# Fitting a minibinder to a glycerol-3-phosphate dehydrogenase domain

A loop phenylalanine marks this binding site, lying where a hydrophobic patch meets a polar rim of asparagine, lysine, tyrosine and glutamate. The target is a bilaterian protein containing the N-terminal domain of NAD-dependent glycerol-3-phosphate dehydrogenase, and its partner is a 64-residue minibinder. Every structure here, and every gain, loss or unchanged result, is estimated by computation rather than measured.

Target sequence: MSFKTKTPLKVAIIGSGNWGSAIAKIVGVNAAKYEEFDYTVKFWVLDETIDGRKLTEIINTQHENVKYLPGHKLSVNVVAVPDLVETAKDADILIFVLPHQFIRRTVDTLAGKIKPSAFAISLIKVG

Starting binder: EFEFFGFKVEVEYDPEENVIIIRIYDDDDDDDDDDELLIIVVMSPDANPEEVLRIVFKLFLNLQ

This is the structural model for those sequences.
Amino acid sequence: MSFKTKTPLKVAIIGSGNWGSAIAKIVGVNAAKYEEFDYTVKFWVLDETIDGRKLTEIINTQHENVKYLPGHKLSVNVVAVPDLVETAKDADILIFVLPHQFIRRTVDTLAGKIKPSAFAISLIKVG
Amino acid sequence: EFEFFGFKVEVEYDPEENVIIIRIYDDDDDDDDDDELLIIVVMSPDANPEEVLRIVFKLFLNLQ
Repeated sequence: MSFKTKTPLKVAIIGSGNWGSAIAKIVGVNAAKYEEFDYTVKFWVLDETIDGRKLTEIINTQHENVKYLPGHKLSVNVVAVPDLVETAKDADILIFVLPHQFIRRTVDTLAGKIKPSAFAISLIKVG
Repeated sequence: EFEFFGFKVEVEYDPEENVIIIRIYDDDDDDDDDDELLIIVVMSPDANPEEVLRIVFKLFLNLQ
């Protein structure tokens, strides 16, 4: 009998708006709770400049998306990454939190660059 | 189609893309037929859909 040796599942979130940040907050807490998930949750964030600082730097040092979810802390395991492919390439679980019109372009960019075993989750928001 | 933790779940195999598609709906309690699609999962047909659903619900709903 061999020991269970499953590698923790890596989670990536693709989308950085208000809903994507709210999802990152939820997923960050939950991924840290369960051993089957890798501690680090990558969060794809377009690297905007806020008051002379990169948004990804603000998120990674202050743990707050000051533009899209101000006043809410993200857990420290949520790591903002500005490069889409770098965010997604090692993920076992891809969470897409994007407006419908952006999903196709994003999928096209990622084609052939993600793990074949990864599964994709698309969150649908009404309204 | 079946229910999982109070959500309506549909599982479909797409033979052209060779993937399983899982659709999860909000099971609203207002007696309307108004099911709102919340989550779409696309996964390998070689993986277990029930295990994938448990992962999804752990990440989003904090299930015990």

The binder's fourth strand pairs with a target strand, with backbone hydrogen bonds from Leu38, Ile40 and Val42 to target Ile124, Ser122 and Ala120. The binder's helix covers the patch: Ile55 and Leu59 meet the loop phenylalanine, target Phe37, while Phe60 lies among the target's aliphatic side chains.

Each variant carries substitutions in the binder and is compared with the baseline, the best design so far.

## Variant 1: Leu38→Pro, Ile39→Met, Phe60→Ser

The modelled interface deteriorates. Proline has no amide hydrogen, and position 38 loses its backbone bond to target Ile124. Ser60 gives up the ring's contacts with target Ile23, Val27, Ile95, Ile121 and Leu123. Met39 gains target Ile121, apparently too little compensation.

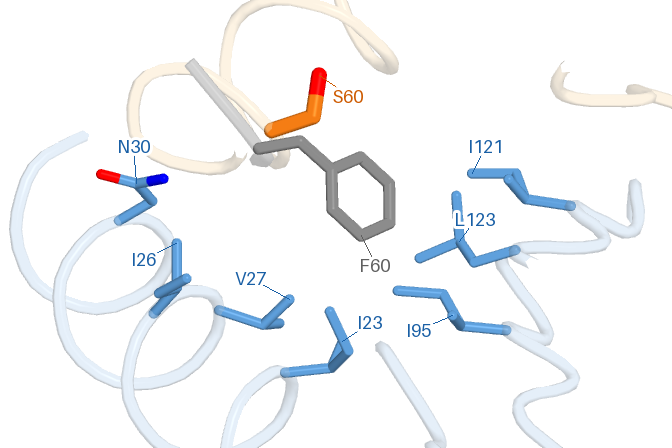
Phe60→Ser, with the old side chain in gray, the new in orange, and target residues including Val27, Ile95 and Leu123 in blue. Here and below, any dashes link polar atoms that lie close in one sampled model; the text counts only contacts that most of the models share.

## Variant 2: Glu51→Gln, Val56→Lys

This pair makes the modelled interface deteriorate sharply, and the binder can no longer be placed reliably. Glu51 had no steady contact, whereas Val56 rested against target Ile121, so a charge in the hydrophobic patch is the likelier cause.

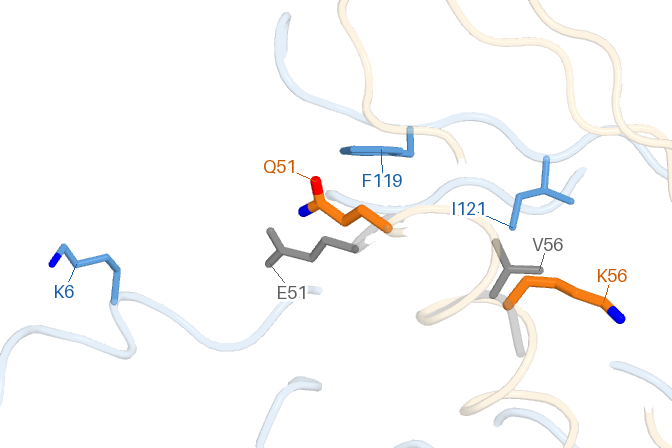
Val56→Lys and Glu51→Gln, with target Lys6, Phe119 and Ile121.

## Variant 3: Val41→Ala, Leu59→Gln, Phe60→Gly

A large deterioration follows, leaving no dependable model of the complex. Leu59 and Phe60 covered much of the patch, including target Val27, Phe37 and Ile93. Glutamine and glycine probably leave it poorly filled, and glycine may also weaken the helix.

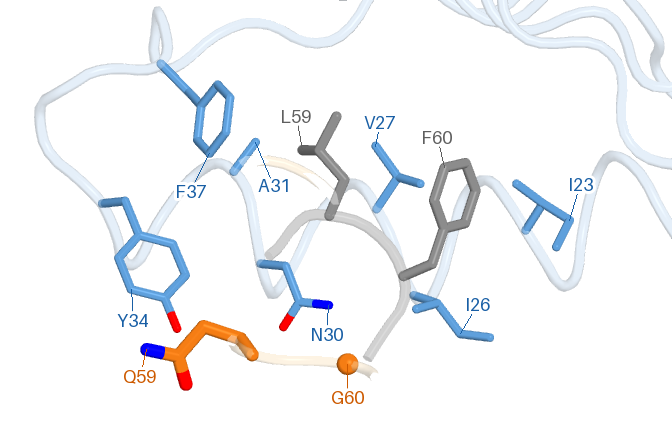
Leu59→Gln and Phe60→Gly laid onto the baseline pose, near target Val27, Ala31 and Phe37.

## Variant 4: Ile39→Ala, Val56→Thr, Asn62→Asp

The modelled interface improves. Asn62 hydrogen-bonded to target Lys33 and Tyr34, and the negatively charged Asp62 now forms a salt bridge with that lysine. Thr56, shaped like valine, stays against target Ile121, while Ala39 only grazes the target strand. The charge pair is a plausible source of the gain, though it is not tested alone. All three substitutions enter the baseline.

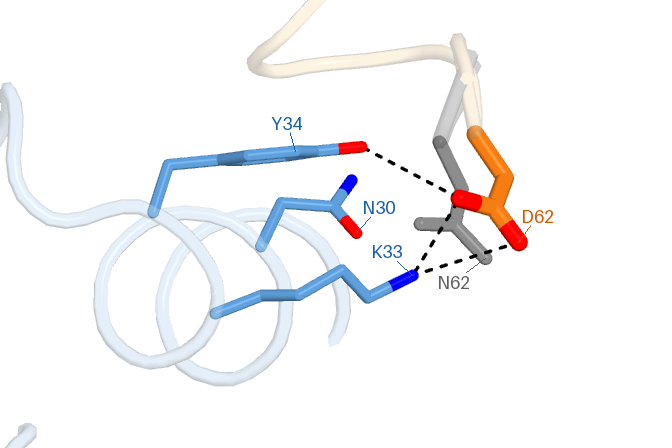
Asn62→Asp, with target Asn30, Lys33 and Tyr34.

## Variant 5: Val41→Glu, Ile55→Val, Thr56→Ser

Here the modelled interface deteriorates severely. The binder shifts: Glu41 takes over the backbone bond to target Ser122 from Ile40, and Leu38 loses its bond to target Ile124. Val55 leaves target Leu9, and Ser56 scarcely reaches target Ile121. Val41 also lay against that isoleucine, so a carboxylate there may push the strand out of register.

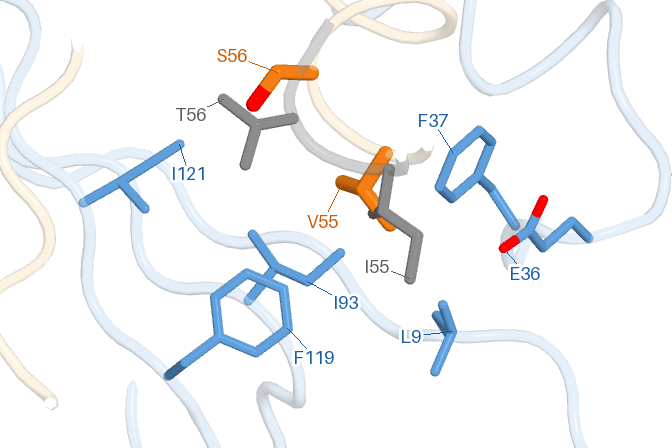
Ile55→Val and Thr56→Ser, with target Leu9, Phe37, Phe119 and Ile121.

## Variant 6: Glu36→Arg, Ile55→Val, Asp62→Asn

The modelled interface is essentially unchanged, and the baseline stands. Val55 still meets target Leu9, Phe37 and Phe119, and binder position 36 remains peripheral. Asn62 replaces the salt bridge to target Lys33 with a hydrogen bond, suggesting that a neutral polar partner can also serve.

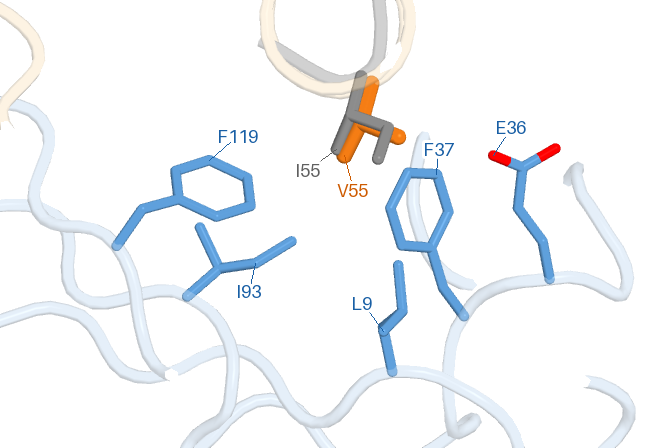
Ile55→Val, with target Leu9, Phe37 and Phe119.

## Variant 7: Val41→Phe, Val42→Leu, Leu63→Trp

With these substitutions the modelled interface deteriorates. Positions 41 and 42 keep their contacts, but Trp63 trades a backbone hydrogen bond to target Tyr34 for contact with target Ile23 and Ile26. Binder Leu61 gains target Asn30 and Tyr34 while Phe60 loses target Ile121, so the added bulk may reseat the end of the helix.

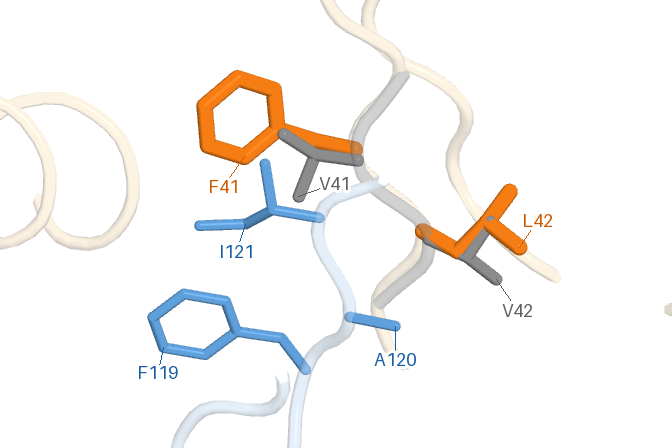
Val41→Phe and Val42→Leu, with target Phe119, Ala120 and Ile121.

## Variant 8: Ile40→Trp, Ser44→Trp

The modelled interface deteriorates. Trp40 retains its backbone bond to target Ser122 and also leans on that residue. Trp44 reaches target Pro116 and Ser117, hydrogen-bonding to the proline's backbone, where Ser44 had no steady partner. These added contacts do not explain the result.

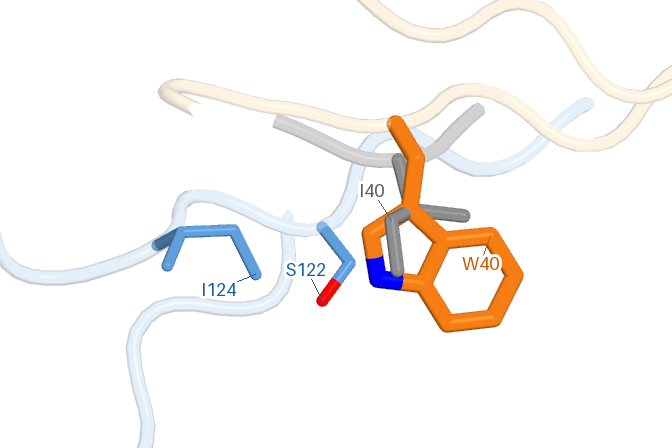
Ile40→Trp, with target Ser122 and Ile124.

## Variant 9: Val42→Leu, Phe60→Tyr

The outcome is a deterioration of the modelled interface. Leu42 preserves its backbone bond, but Tyr60 loses target Val27, Ile95 and Ile121, perhaps because its hydroxyl suits those nonpolar neighbours poorly. Binder Glu51 also approaches the like charge of target Glu36.

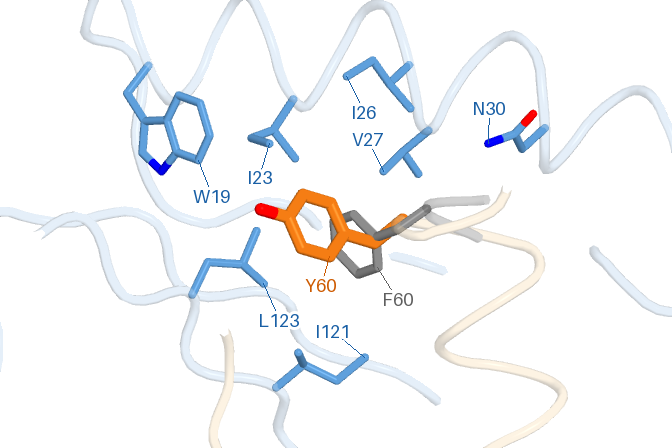
Phe60→Tyr, with target Ile23, Val27, Ile121 and Leu123.

## Variant 10: Val42→Thr, Ser44→Pro, Leu61→Phe

The modelled interface holds level, and nothing is carried forward. Thr42 maintains the backbone bond to target Ala120, Pro44 picks up target Ser117, and Phe61, like the leucine before it, merely brushes target Asn30.

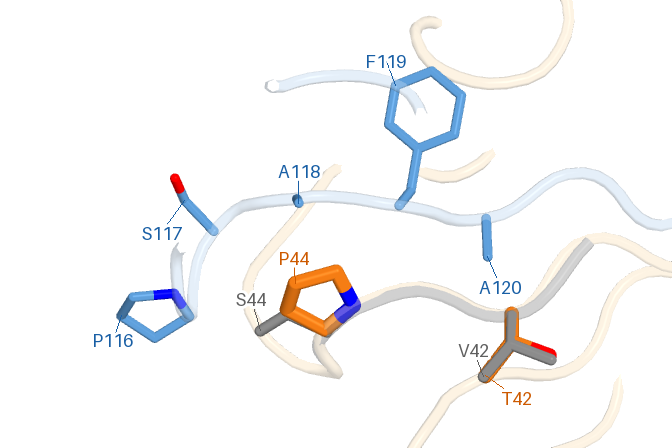
Val42→Thr and Ser44→Pro, with target Pro116, Ser117 and Ala120.

## Variant 11: Lys58→Leu, Phe60→Ile

With this pair the modelled interface improves. Leu58 gives up a salt bridge to target Glu36 but stays against target Tyr34 and Phe37, rings that suit a nonpolar neighbour. Ile60 touches the patch only lightly, yet binder Leu59 now reaches target Val27 and Ile95, and Ile55 gains target Glu36. Removing the bulky ring may let the helix settle more closely. Both substitutions join the baseline.

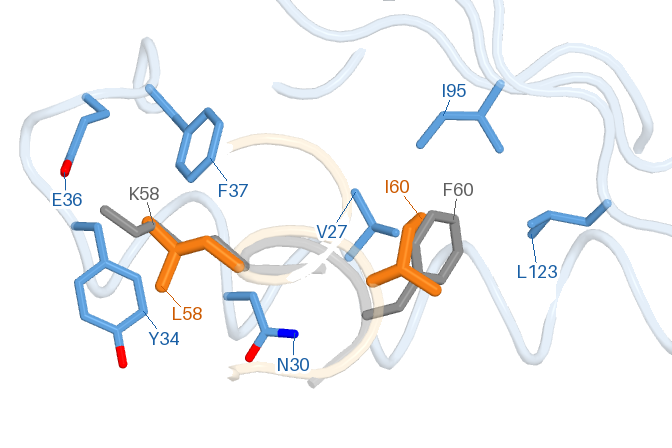
Phe60→Ile and Lys58→Leu, with target Val27, Tyr34, Phe37 and Ile95.

## Variant 12: Leu58→Arg, Ile60→Val

The modelled interface deteriorates greatly. Arg58 forms a salt bridge with target Glu36, and Val60 contacts target Ile95 and Leu123. However, binder Asp62 loses target Asn30 and its bridge to target Lys33, and Ile55 parts from target Glu36. The disturbed rim may cost more than the new contacts supply.

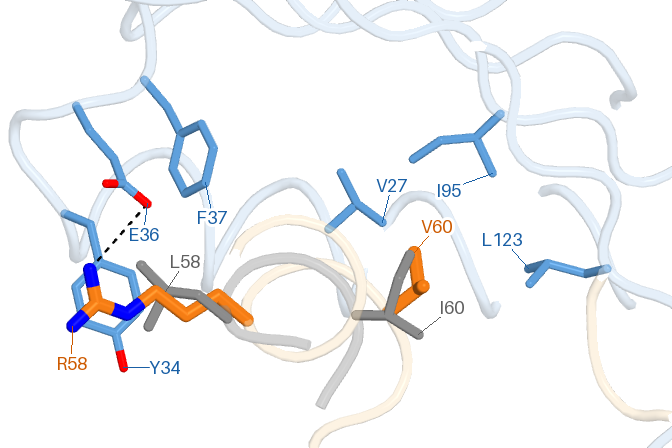
Leu58→Arg and Ile60→Val, with target Tyr34, Glu36, Ile95 and Leu123.

## Variant 13: Glu36→Val, Val42→Trp, Leu58→Ile

These changes cause the modelled interface to deteriorate. Val36 keeps target Val126, Trp42 adds contact along the target strand, and Ile58 still meets target Tyr34 and Phe37. The contacts that binder Ile55 and Leu59 gained in variant 11 disappear, which may account for the decline.

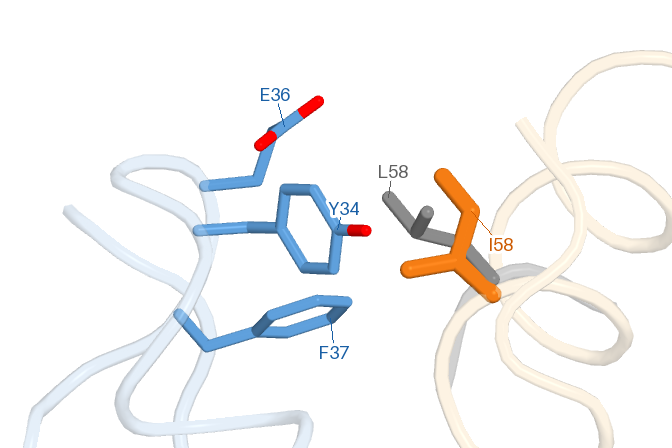
Leu58→Ile, with target Tyr34, Glu36 and Phe37.

## Variant 14: Leu38→Asp, Arg54→Val, Leu59→Val

The modelled interface deteriorates steeply, and no trustworthy placement emerges. In the baseline, Leu38 pairs with target Ile124, Arg54 bridges to target Glu36, and Leu59 fills the centre of the patch. Charging the first, neutralizing the second and shortening the third could each contribute.

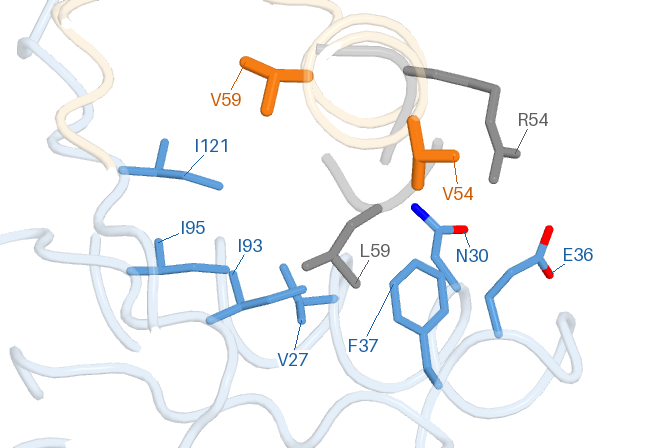
Leu59→Val and Arg54→Val laid onto the baseline pose, near target Glu36, Phe37 and Ile93.

## Variant 15: Glu36→Pro, Ile60→Val

A large deterioration of the modelled interface results. Pro36 loses target Val126, and Val60 rests on target Leu123. Binder Asp62 lets go of target Asn30, Lys33 and Tyr34, although Gln64 now hydrogen-bonds to the lysine. The resemblance to variant 12 casts suspicion on Val60 without isolating it.

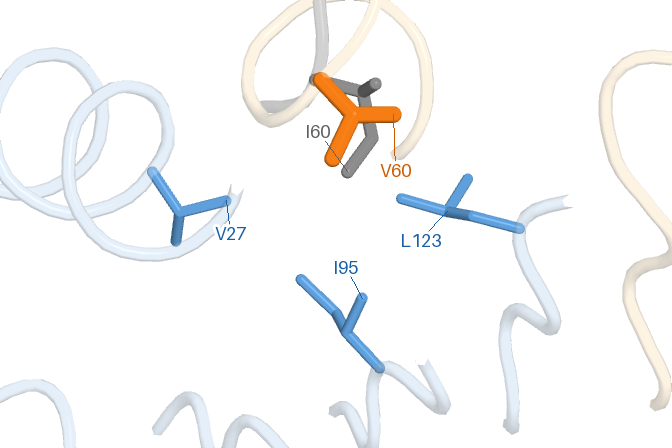
Ile60→Val, with target Val27, Ile95 and Leu123.

## Variant 16: Ser44→Pro, Val52→Ile

The modelled interface deteriorates sharply. Pro44 meets target Ser117 and Ile52 stays on target Phe119, while binder Glu36 loses target Val126 and Asp62 loses target Tyr34. Pro44 was tolerated on the earlier baseline, hinting at crowding by Ile52, but these modest changes do not explain so large an effect.

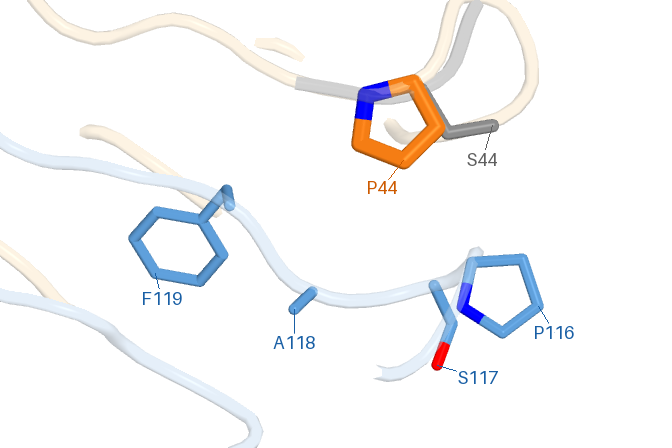
Ser44→Pro, with target Pro116, Ser117 and Phe119.

## Variant 17: Val42→Thr, Ile55→Thr

There is no appreciable change in the modelled interface, so the baseline remains. Thr42 keeps its backbone bond. Thr55 loses target Leu9 and Glu36, and the salt bridge from binder Arg54 disappears, but retaining target Phe37 and Phe119 seems to suffice.

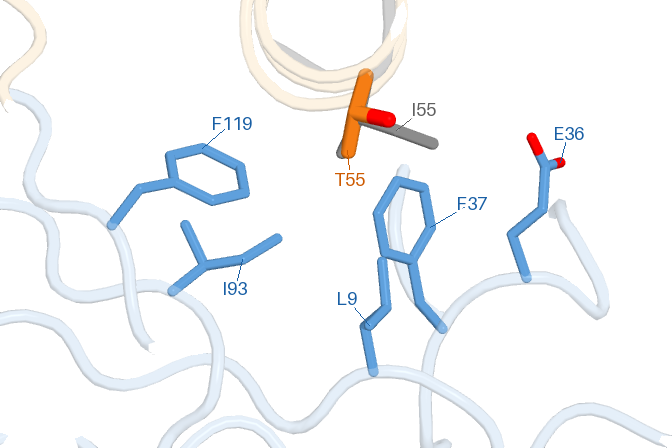
Ile55→Thr, with target Leu9, Glu36, Phe37 and Phe119.

## Variant 18: Thr56→Val, Leu58→Lys, Asp62→Gly

The modelled interface deteriorates. Val56 adds target Phe119, and Lys58 bridges to target Glu36 as binder Arg54 and Ile55 leave it. Gly62 offers only a backbone hydrogen bond to target Tyr34, so one salt bridge is merely exchanged while the one to target Lys33 is lost, a likely penalty.

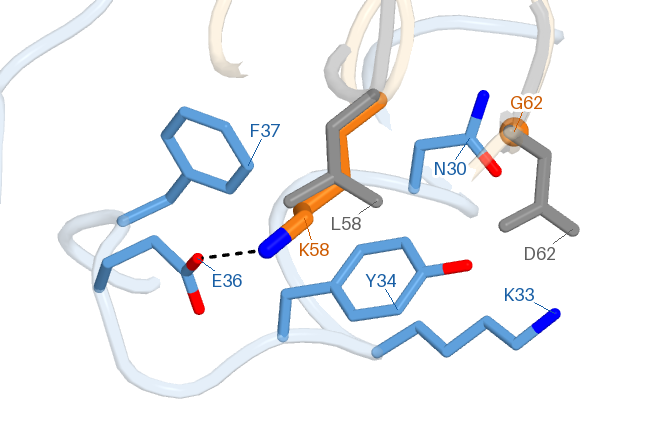
Leu58→Lys and Asp62→Gly, with target Lys33, Tyr34 and Glu36.

## Variant 19: Val42→Thr, Leu58→Lys, Asp62→Gly

Again the modelled interface deteriorates. Lys58 gains the bridge to target Glu36, Gly62 forfeits target Asn30 and Lys33, and Thr42 keeps its backbone bond. Because Thr42 was tolerated in variants 10 and 17, the pair shared with variant 18 is the probable cause.

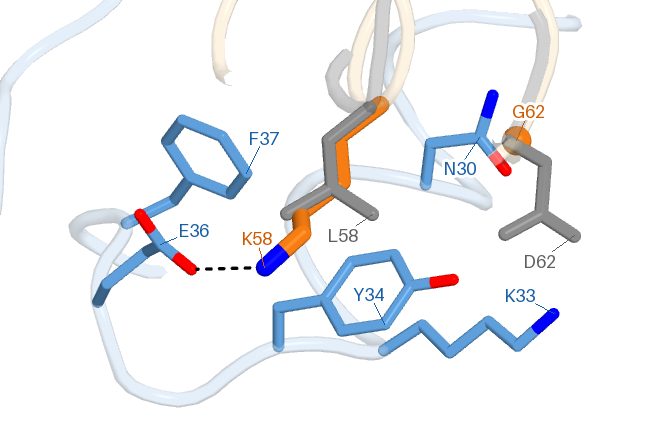
Leu58→Lys and Asp62→Gly, with target Asn30, Lys33, Glu36 and Phe37.

## What this target wants from a binder

The best design is variant 11, which carries Ile39→Ala, Val56→Thr, Lys58→Leu, Phe60→Ile and Asn62→Asp. Its modelled interface is greatly improved over the start and is predicted with confidence.

Final binder: EFEFFGFKVEVEYDPEENVIIIRIYDDDDDDDDDDELLAIVVMSPDANPEEVLRITFLLILDLQ

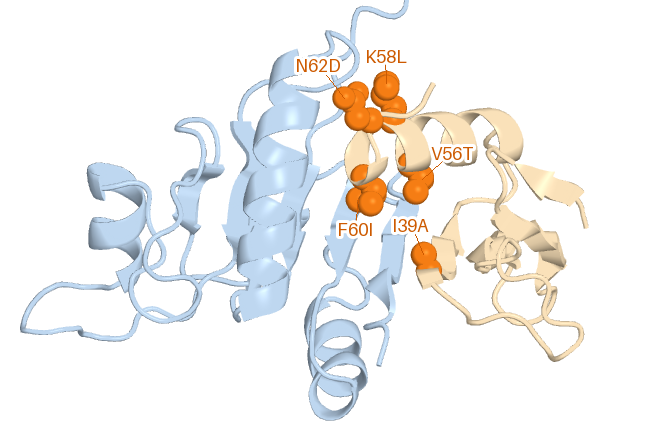
The final complex, with the target in pale blue, the binder in pale orange, and side chains that differ from the start as orange spheres.

The predictions favor a binder strand held in register by backbone bonds at positions 38, 40 and 42, with valine at 41 against target Ile121. Valine or threonine serves at 42. Variants with proline or aspartate at 38, glutamate at 41, or bulkier residues at 40 to 42 all fare worse.

On the helix, they favor moderately sized, mostly nonpolar side chains. Leu59 occupies the centre of the patch, Leu58 lies against target Tyr34 and Phe37, and Val52 and Thr56 meet target Phe119 and Ile121. Position 55 accepts isoleucine, valine or threonine. Isoleucine is preferred at 60, where serine, glycine, tyrosine and valine appear only in poorer variants.

At the rim, they favor aspartate or asparagine at binder position 62 as a partner for target Lys33. Since substitutions were always combined, these preferences are inferences, but the predictions argue against placing charge in the hydrophobic patch, sacrificing the rim contacts of position 62, or adding bulk simply to touch more of the target.